The target is the tail terminator from Micrococcaceae, possibly just one domain of it.

Target sequence: MSATTDLLEGIARQLHTAGIGVYNPDGVYTPEQVGIVLKVVPASPDRVIVLNVYTPGAADNPDQPLSTTAVQVRTRGRANKPFDTDETLDAVNTLLQGQEQYRYGTVQALAVTRTSSVPLGQDGNKRFEHADNYYVDVELPPTLHRQ

Starting minibinder sequence: SERTERARRKIQRQARFIRDFIQYIEENAEEDHDIDALRRMFAAQIEQVQEAAERNGLAEEFAEVFEALQRRYNRAIRRAERENERRRRRGRHH

Computed backbone of the complex, before any changes:
């Protein structure tokens, strides 16, 4: 859990520092903000970046020399504004794609690569959603299971 | 050819991400999921990779892989949906 937490919080803070969104886990987001949240899609604000990890235990793949972590960057825009998500994800991609040797707490991210970009349609409030999927190659500490 | 080999590697990476997505659903079936969102994500991802395979003449090569992903996803999402329904029935009281 700590490695996953370090990665997600690290990316959230990186996006915040770059001005792409606001990461405020202890507070309330304003309607004008792009809220950065982890795992759970909030009712508000309209514009959000939701970060999730899909591969807890990627190190259990017996043939991989590195841990590859599947990270999803899911975005939502304002009602009836189909390009809000495009703008946000372009900014995120500019920051993350091709990044090498970046430290997120205890996690050394060797490389970050977008694998796909998929439109998700609208939610029940006509807010468009879109997800960019990334693999993050993570340097593993020495273990008995890694060659 | 080099173009075909690059396409094959890209399709393989996309298929791996879909597998990891399915594994996430399997391992977290009891969490409170937005089932419709999971369905949208799988549908978009599998269709995109299938189209990429078709465009590059690799559809037959990956057909069994995509069928296995579909079957595994079907089982995973059905279980996650049942867990959500069970939770909703318990949570209807105030």
């Amino acid at each position: 859990m700590s490695a996953t937490t370090d990665l997600l919080e690290g990316i959230a803070r990186q996006l915040h520092t770059a001005g792409i969104g606001v990461y405020n886990p202890d507070g309330v987001y304003t309607p004008e903000q792009v809220g950065i949240v982890l795992k759970v899609v909030p009712a508000s604000p309209d514009r959000v970046i939701v970060l999730n990890v899909y591969t807890p235990g990627a190190a259990d793949n017996p043939d991989q020399p590195l841990s590859t972590t599947a990270v999803q960057v899911r975005t939502r825009g304002r009602a009836n504004k189909p390009f809000d998500t495009d703008e946000t994800l372009d900014a995120v991609n500019t920051l993350l794609q091709g990044q090498e040797q970046y430290r997120y707490g205890t996690v050394q991210a060797l490389a970050v690569t977008r694998t796909s970009s998929v439109p998700l349609g609208q939610d029940g409030n006509k807010r468009f959603e879109h997800a960019d999927n990334y693999y993050v190659d993570v340097e593993l500490p020495p273990t008995l299971h890694r060659q | 050819s080099e173009r075909t080999e690059r396409a094959r590697r890209k399709i393989q990476r996309q298929a791996r991400f879909i597998r990891d997505f399915i594994q996430y659903i399997e391992e977290n079936a009891e969490e409170d999921h937005d089932i419709d969102a999971l369905r949208r994500m799988f549908a978009a991802q599998i269709e995109q990779v299938q189209e990429a395979a078709e465009r590059n003449g690799l559809a037959e090569e990956f057909a069994e892989v995509f069928e296995a992903l579909q079957r595994r996803y079907n089982r995973a999402i059905r279980r996650a949906e049942r867990e959500n329904e069970r939770r909703r029935r318990r949570g209807r009281h105030h």

All structures here are computed models, so every effect on binding is a prediction, not a measurement.

What does R16I, in the binder's first helix, do to the starting design?

Prediction: It is strongly deleterious. R16 lies against the target's Y135, and with isoleucine the binder has no reliable placement. Arginine's long, flexible chain may cover the ring in a way that a short, branched one cannot. The starting design remains the current lead.

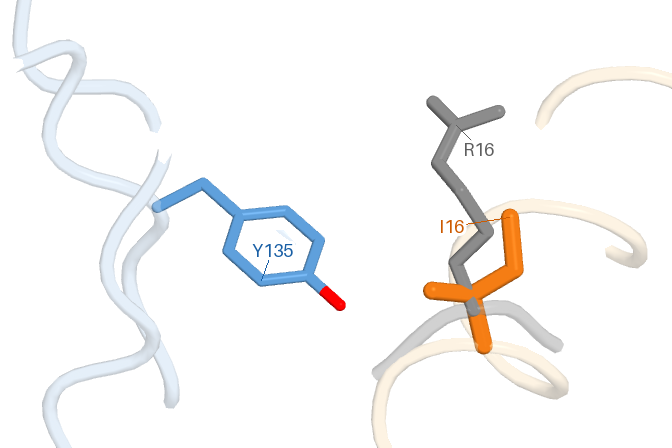
R16I beside target Y135, with the old side chain in gray, the new one in orange and target residues in blue. Dashes in these pictures mark polar contacts in a single prediction; the text goes by what most predictions agree on, which may be fewer bonds.

How does F17W, at the next position, compare?

Prediction: The mutation is unfavorable. F17 nestles among target Y54, A70, V71, N133 and Y135, and its backbone hydrogen-bonds to Y135. The tryptophan design cannot be docked with confidence, perhaps because the double ring is too large for this site. It is set aside.

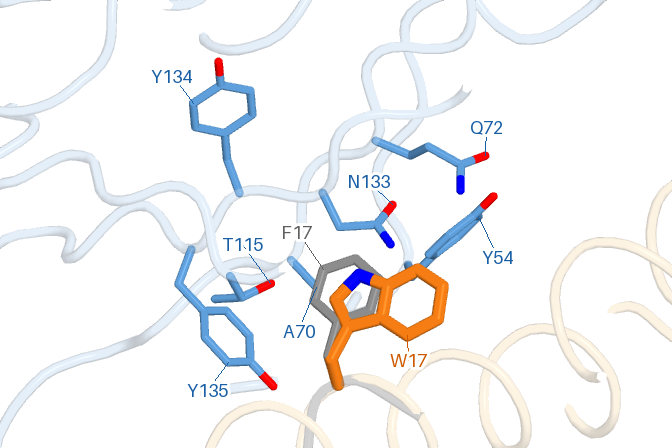
F17W overlaid on the earlier pose, near target Y54, A70, N133 and Y135.

What about F17L?

Prediction: Leucine is highly deleterious and is not kept. The model no longer settles on a convincing complex. Leucine is still hydrophobic, but probably lacks the reach and flat face that F17 presents to target Y54 and Y135.

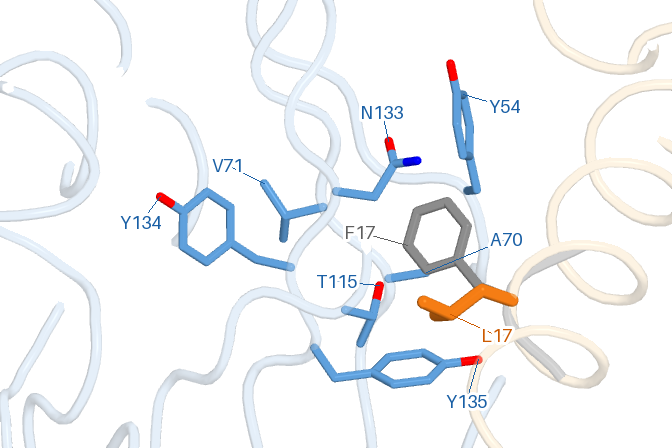
F17L overlaid on the earlier pose, among target Y54, A70, V71 and Y135.

And F17Y, which adds a hydroxyl to the original ring?

Prediction: This is computed to be very unfavorable, so F17 stays. The binding mode becomes uncertain. A hydroxyl needs extra room and is costly to take out of water, and either may matter where the ring meets target A70 and V71.

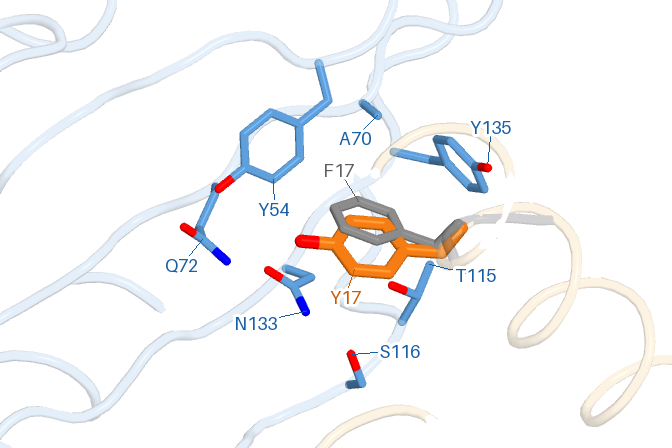
F17Y overlaid on the earlier pose, near target Y54, A70, Q72 and N133.

What happens with A44M in the binder's second helix?

Prediction: The effect is strongly deleterious. A44 rests on target V118, whereas the methionine design has no dependable pose and is dropped. The helix may pass too close to this target strand to admit a long side chain.

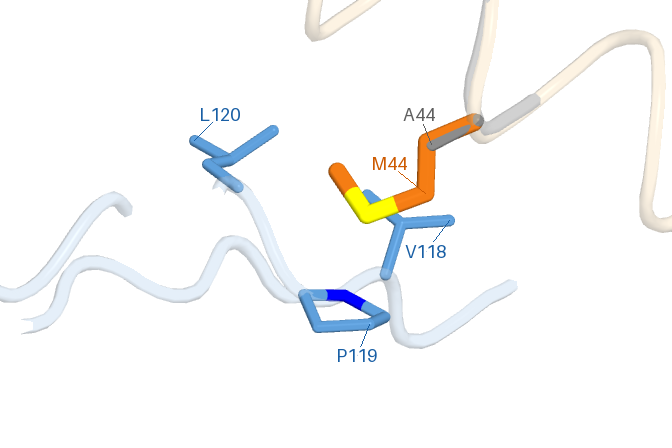
A44M overlaid on the earlier pose, facing target V118, P119 and L120.

Back in the first helix, how does R16V fare?

Prediction: Valine is very unfavorable, and R16 is retained. In place of a complex with arginine against target Y135, the model gives only a doubtful arrangement. Valine and isoleucine both branch near the backbone and lack a charge, so reach, helix stability or charge could explain both results.

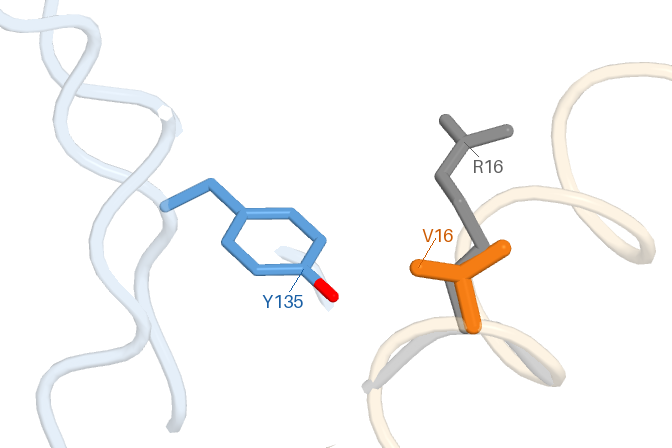
R16V overlaid on the earlier pose, beside target Y135.

What follows from Q23F, farther along that helix?

Prediction: The mutation is beneficial. Q23 has no consistent contact with the target, while F23 leans on the target loop residue T55. The ring plausibly extends the interface by covering some of threonine's nonpolar surface. This design becomes the current lead.

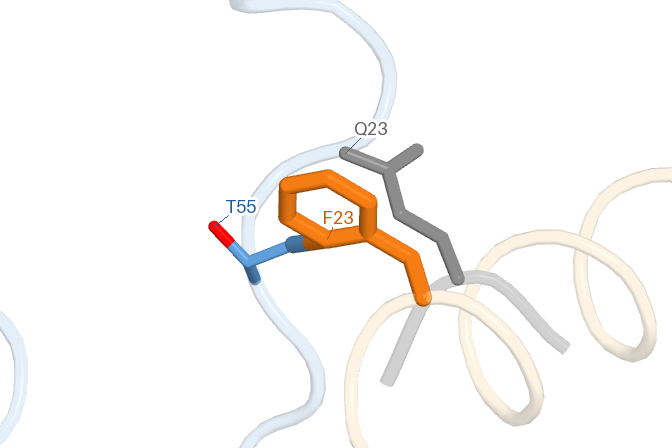
Q23F next to target T55.

With F23 in place, what does F17M do?

Prediction: It is computed to be strongly unfavorable. In the current lead, F17 touches target Q72 as well as its earlier partners, but methionine leaves the binder's position unresolved. A flexible chain seems a poor substitute for a rigid ring here, and the current lead is unchanged.

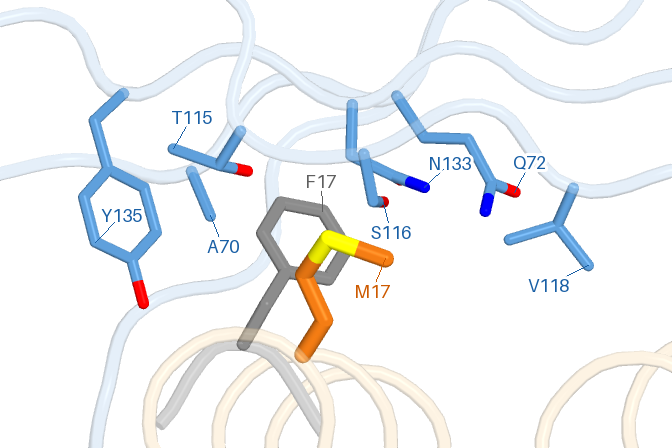
F17M near target A70, Q72, N133 and Y135.

How does F17Y behave in this background?

Prediction: Tyrosine is again highly deleterious and is discarded. The snug fit of F17 between target Y54 and Y135 gives way to an unreliable pose. The added contact at binder position 23 apparently cannot offset the cost of the hydroxyl.

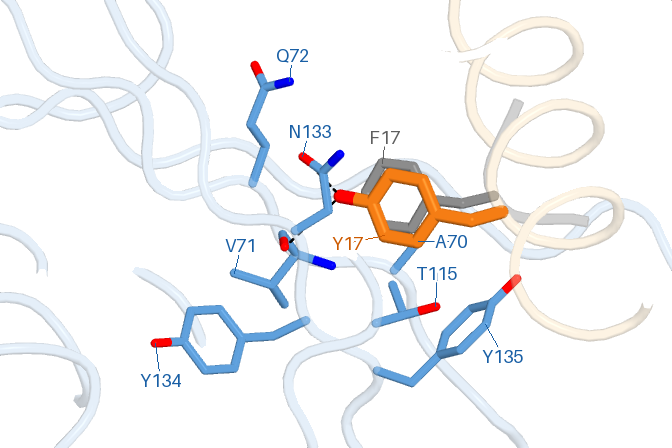
F17Y among target A70, V71, Q72, N133 and Y135.

What is the effect of Q45M in the second helix?

Prediction: It is strongly beneficial. Q45 touches target V118 and hydrogen-bonds to target N133, and M45 keeps only the V118 contact. Binder Y24 also loses its hydrogen bond and packing with target N52. A nonpolar side chain beside valine may be worth more than these polar interactions, though the contacts alone do not explain so large a gain. The current lead now carries Q23F/Q45M.

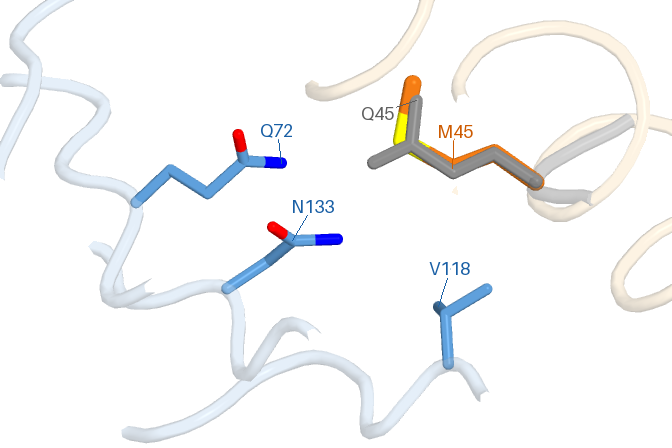
Q45M with target Q72, V118 and N133.

Where does Y24K, in the first helix, take the design?

Prediction: The change is very unfavorable and is not adopted. Y24 still lies against target Y54, and with lysine no trustworthy complex emerges. Packing between the tyrosines probably matters even without the bond to target N52, and a flexible, charged chain would replace it poorly.

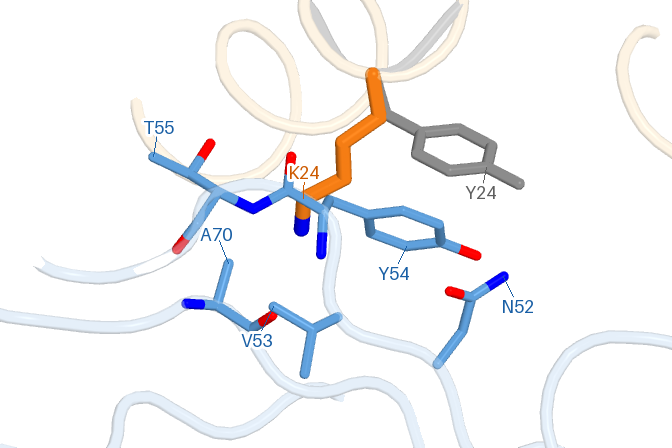
Y24K overlaid on the earlier pose, near target N52, Y54 and T55.

What about D20E, a turn earlier in the helix?

Prediction: Glutamate is strongly deleterious, so D20 stays. The aspartate fits against target T55 and A70 while hydrogen-bonding to target Y135, but the E20 design cannot be placed reliably. Since the charge is the same, the likely problem is geometry: an extra methylene could push the carboxylate past its partner.

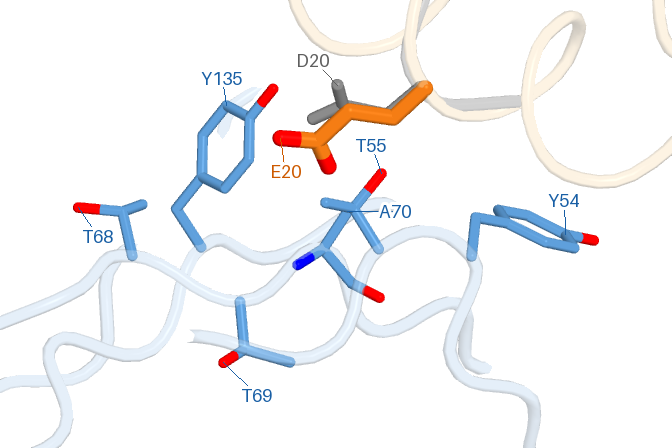
D20E overlaid on the earlier pose, near target T55, A70 and Y135.

What does Q48A do in the second helix?

Prediction: It is essentially neutral. Q48 hydrogen-bonds to the backbone of target S117, whereas A48 only grazes target V118, and binder A44 settles more firmly onto V118. Either the hydrogen bond contributes little or the closer packing makes up for it. The current lead keeps Q48.

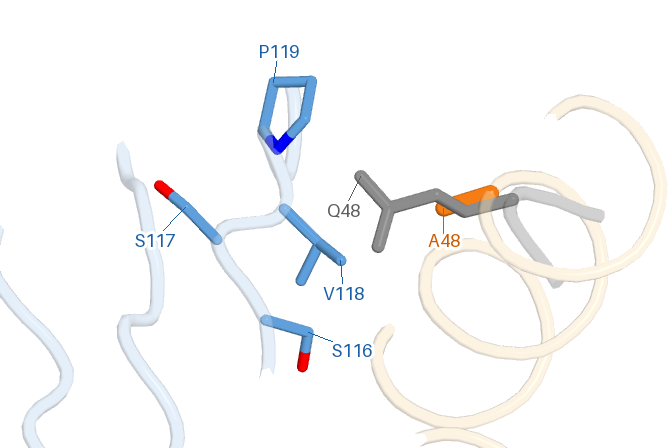
Q48A alongside target S116, S117, V118 and P119.

How does R40W, earlier in the same helix, turn out?

Prediction: It is computed to be highly unfavorable. R40 forms a salt bridge with target E129 and a hydrogen bond to the backbone of target L120, although it sits near the like-charged target R74. With tryptophan the docking is uncertain. Arginine's polar interactions seem to outweigh the repulsion, and a bulky, neutral ring cannot reproduce them. R40 is kept.

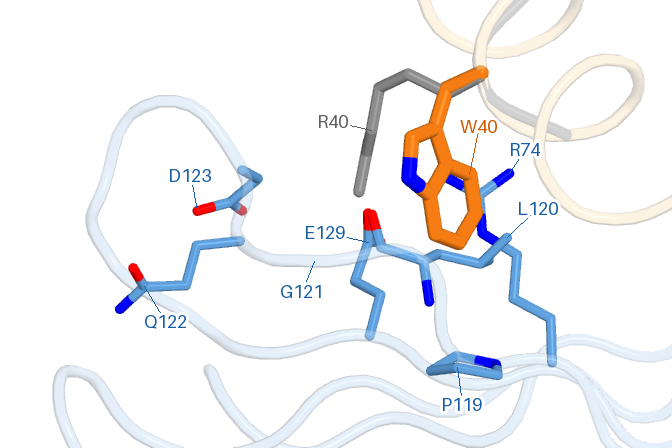
R40W overlaid on the earlier pose, near target R74, L120 and E129.

What comes of A44Y, a turn away?

Prediction: The mutation is strongly deleterious and goes no further. In the current lead, A44 just brushes target V118, P119 and L120, and the tyrosine design finds no convincing pose. Together with A44M, this suggests that alanine's light contact reflects a narrow gap with no room to fill.

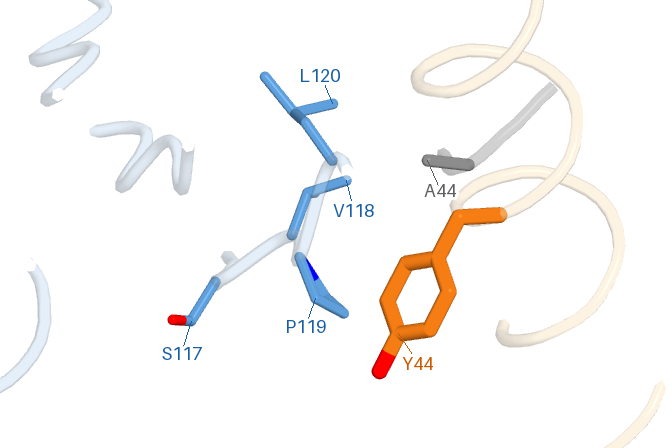
A44Y facing target S117, V118, P119 and L120.

How does the design respond to A37D, also in the second helix?

Prediction: The mutation is favorable. A37 scarcely reaches target R74, but D37 forms a salt bridge with it, and binder R40 gains a hydrogen bond to the backbone of target G121. D37 also comes near the negative target E129, yet the attraction appears to prevail, perhaps by easing the repulsion between binder R40 and target R74. The current lead becomes Q23F/A37D/Q45M.

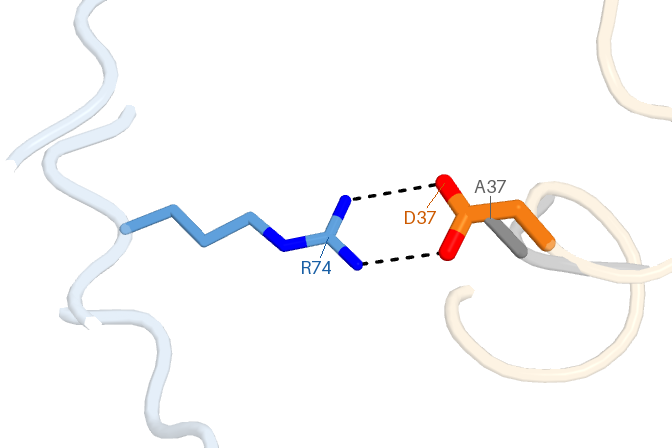
A37D beside target R74.

What does F17Y do on top of these three mutations?

Prediction: It is strongly unfavorable, and F17 is retained. This time the model gives a pose to inspect. Y17 keeps phenylalanine's packing on target Y54, A70, N133 and Y135 and its backbone bond to Y135. It trades packing on target V71 and Q72 for hydrogen bonds to their backbone, and adds one to N133.

Its neighbors shift as well. Binder Q14 loses a hydrogen bond to the backbone of target T115, and binder D20 leaves target T55 and A70 for P56. Accommodating the hydroxyl seems to disturb the helix's fit by more than the new bonds repay.

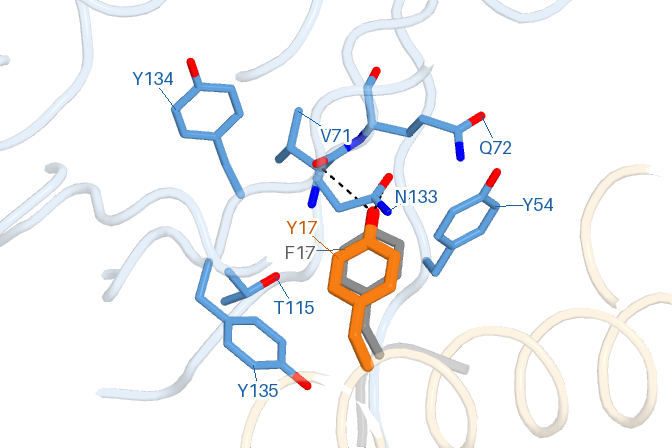
F17Y among target Y54, V71, Q72, N133 and Y135.

What is the effect of R19D, a charge reversal in the first helix?

Prediction: It is about neutral. Neither arginine nor aspartate makes lasting contact with the target, which probably explains why the charge matters so little. The current lead keeps R19.

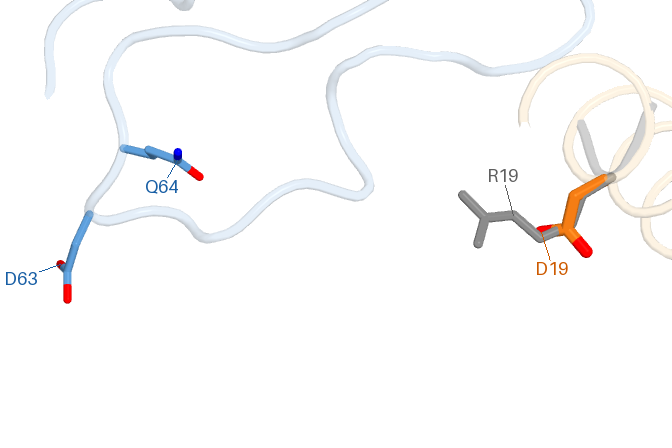
R19D with target D63 and Q64.

The best design overall is Q23F/A37D/Q45M. It is predicted to bind far better than the starting design, and its interface is modeled with confidence.

Final sequence: SERTERARRKIQRQARFIRDFIFYIEENAEEDHDIDDLRRMFAAMIEQVQEAAERNGLAEEFAEVFEALQRRYNRAIRRAERENERRRRRGRHH

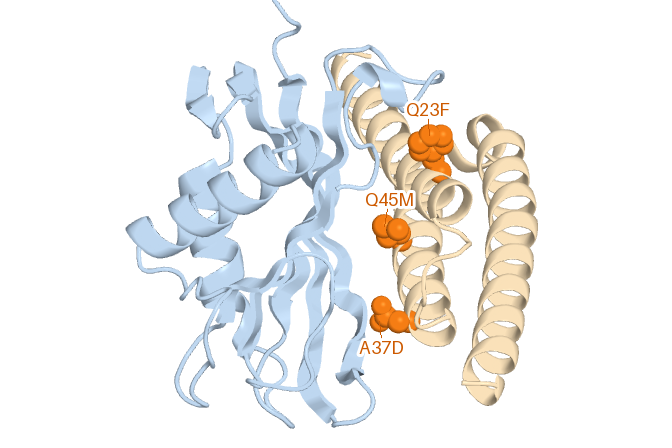
The final complex, with the target in pale blue, the binder in pale orange and the side chains that differ from the start as orange spheres.

So what does this target want from a binder? On the first helix, the predictions favor phenylalanine at position 17, set among target Y54, A70, V71, Q72, N133 and Y135. Around it they favor arginine at 16, a short aspartate at 20 bonding to target Y135, and tyrosine at 24 against target Y54. Phenylalanine helps at 23, although its contact with target T55 is not steady in the final model.

On the second helix, they favor aspartate at 37 and arginine at 40 to pair with target R74 and E129, respectively, with a small alanine at 44 and a nonpolar methionine at 45 near target V118. Binder Q14, F21 and M41 also contact the target, but are untested. Positions 19 and 48 tolerate the mutations tried.

The predictions argue against short, branched residues at 16, any of the tested replacements for F17, a longer acid at 20, lysine at 24, tryptophan at 40 and bulk at 44. Close fit and matched charges appear to count for more here than simply adding hydrogen bonds.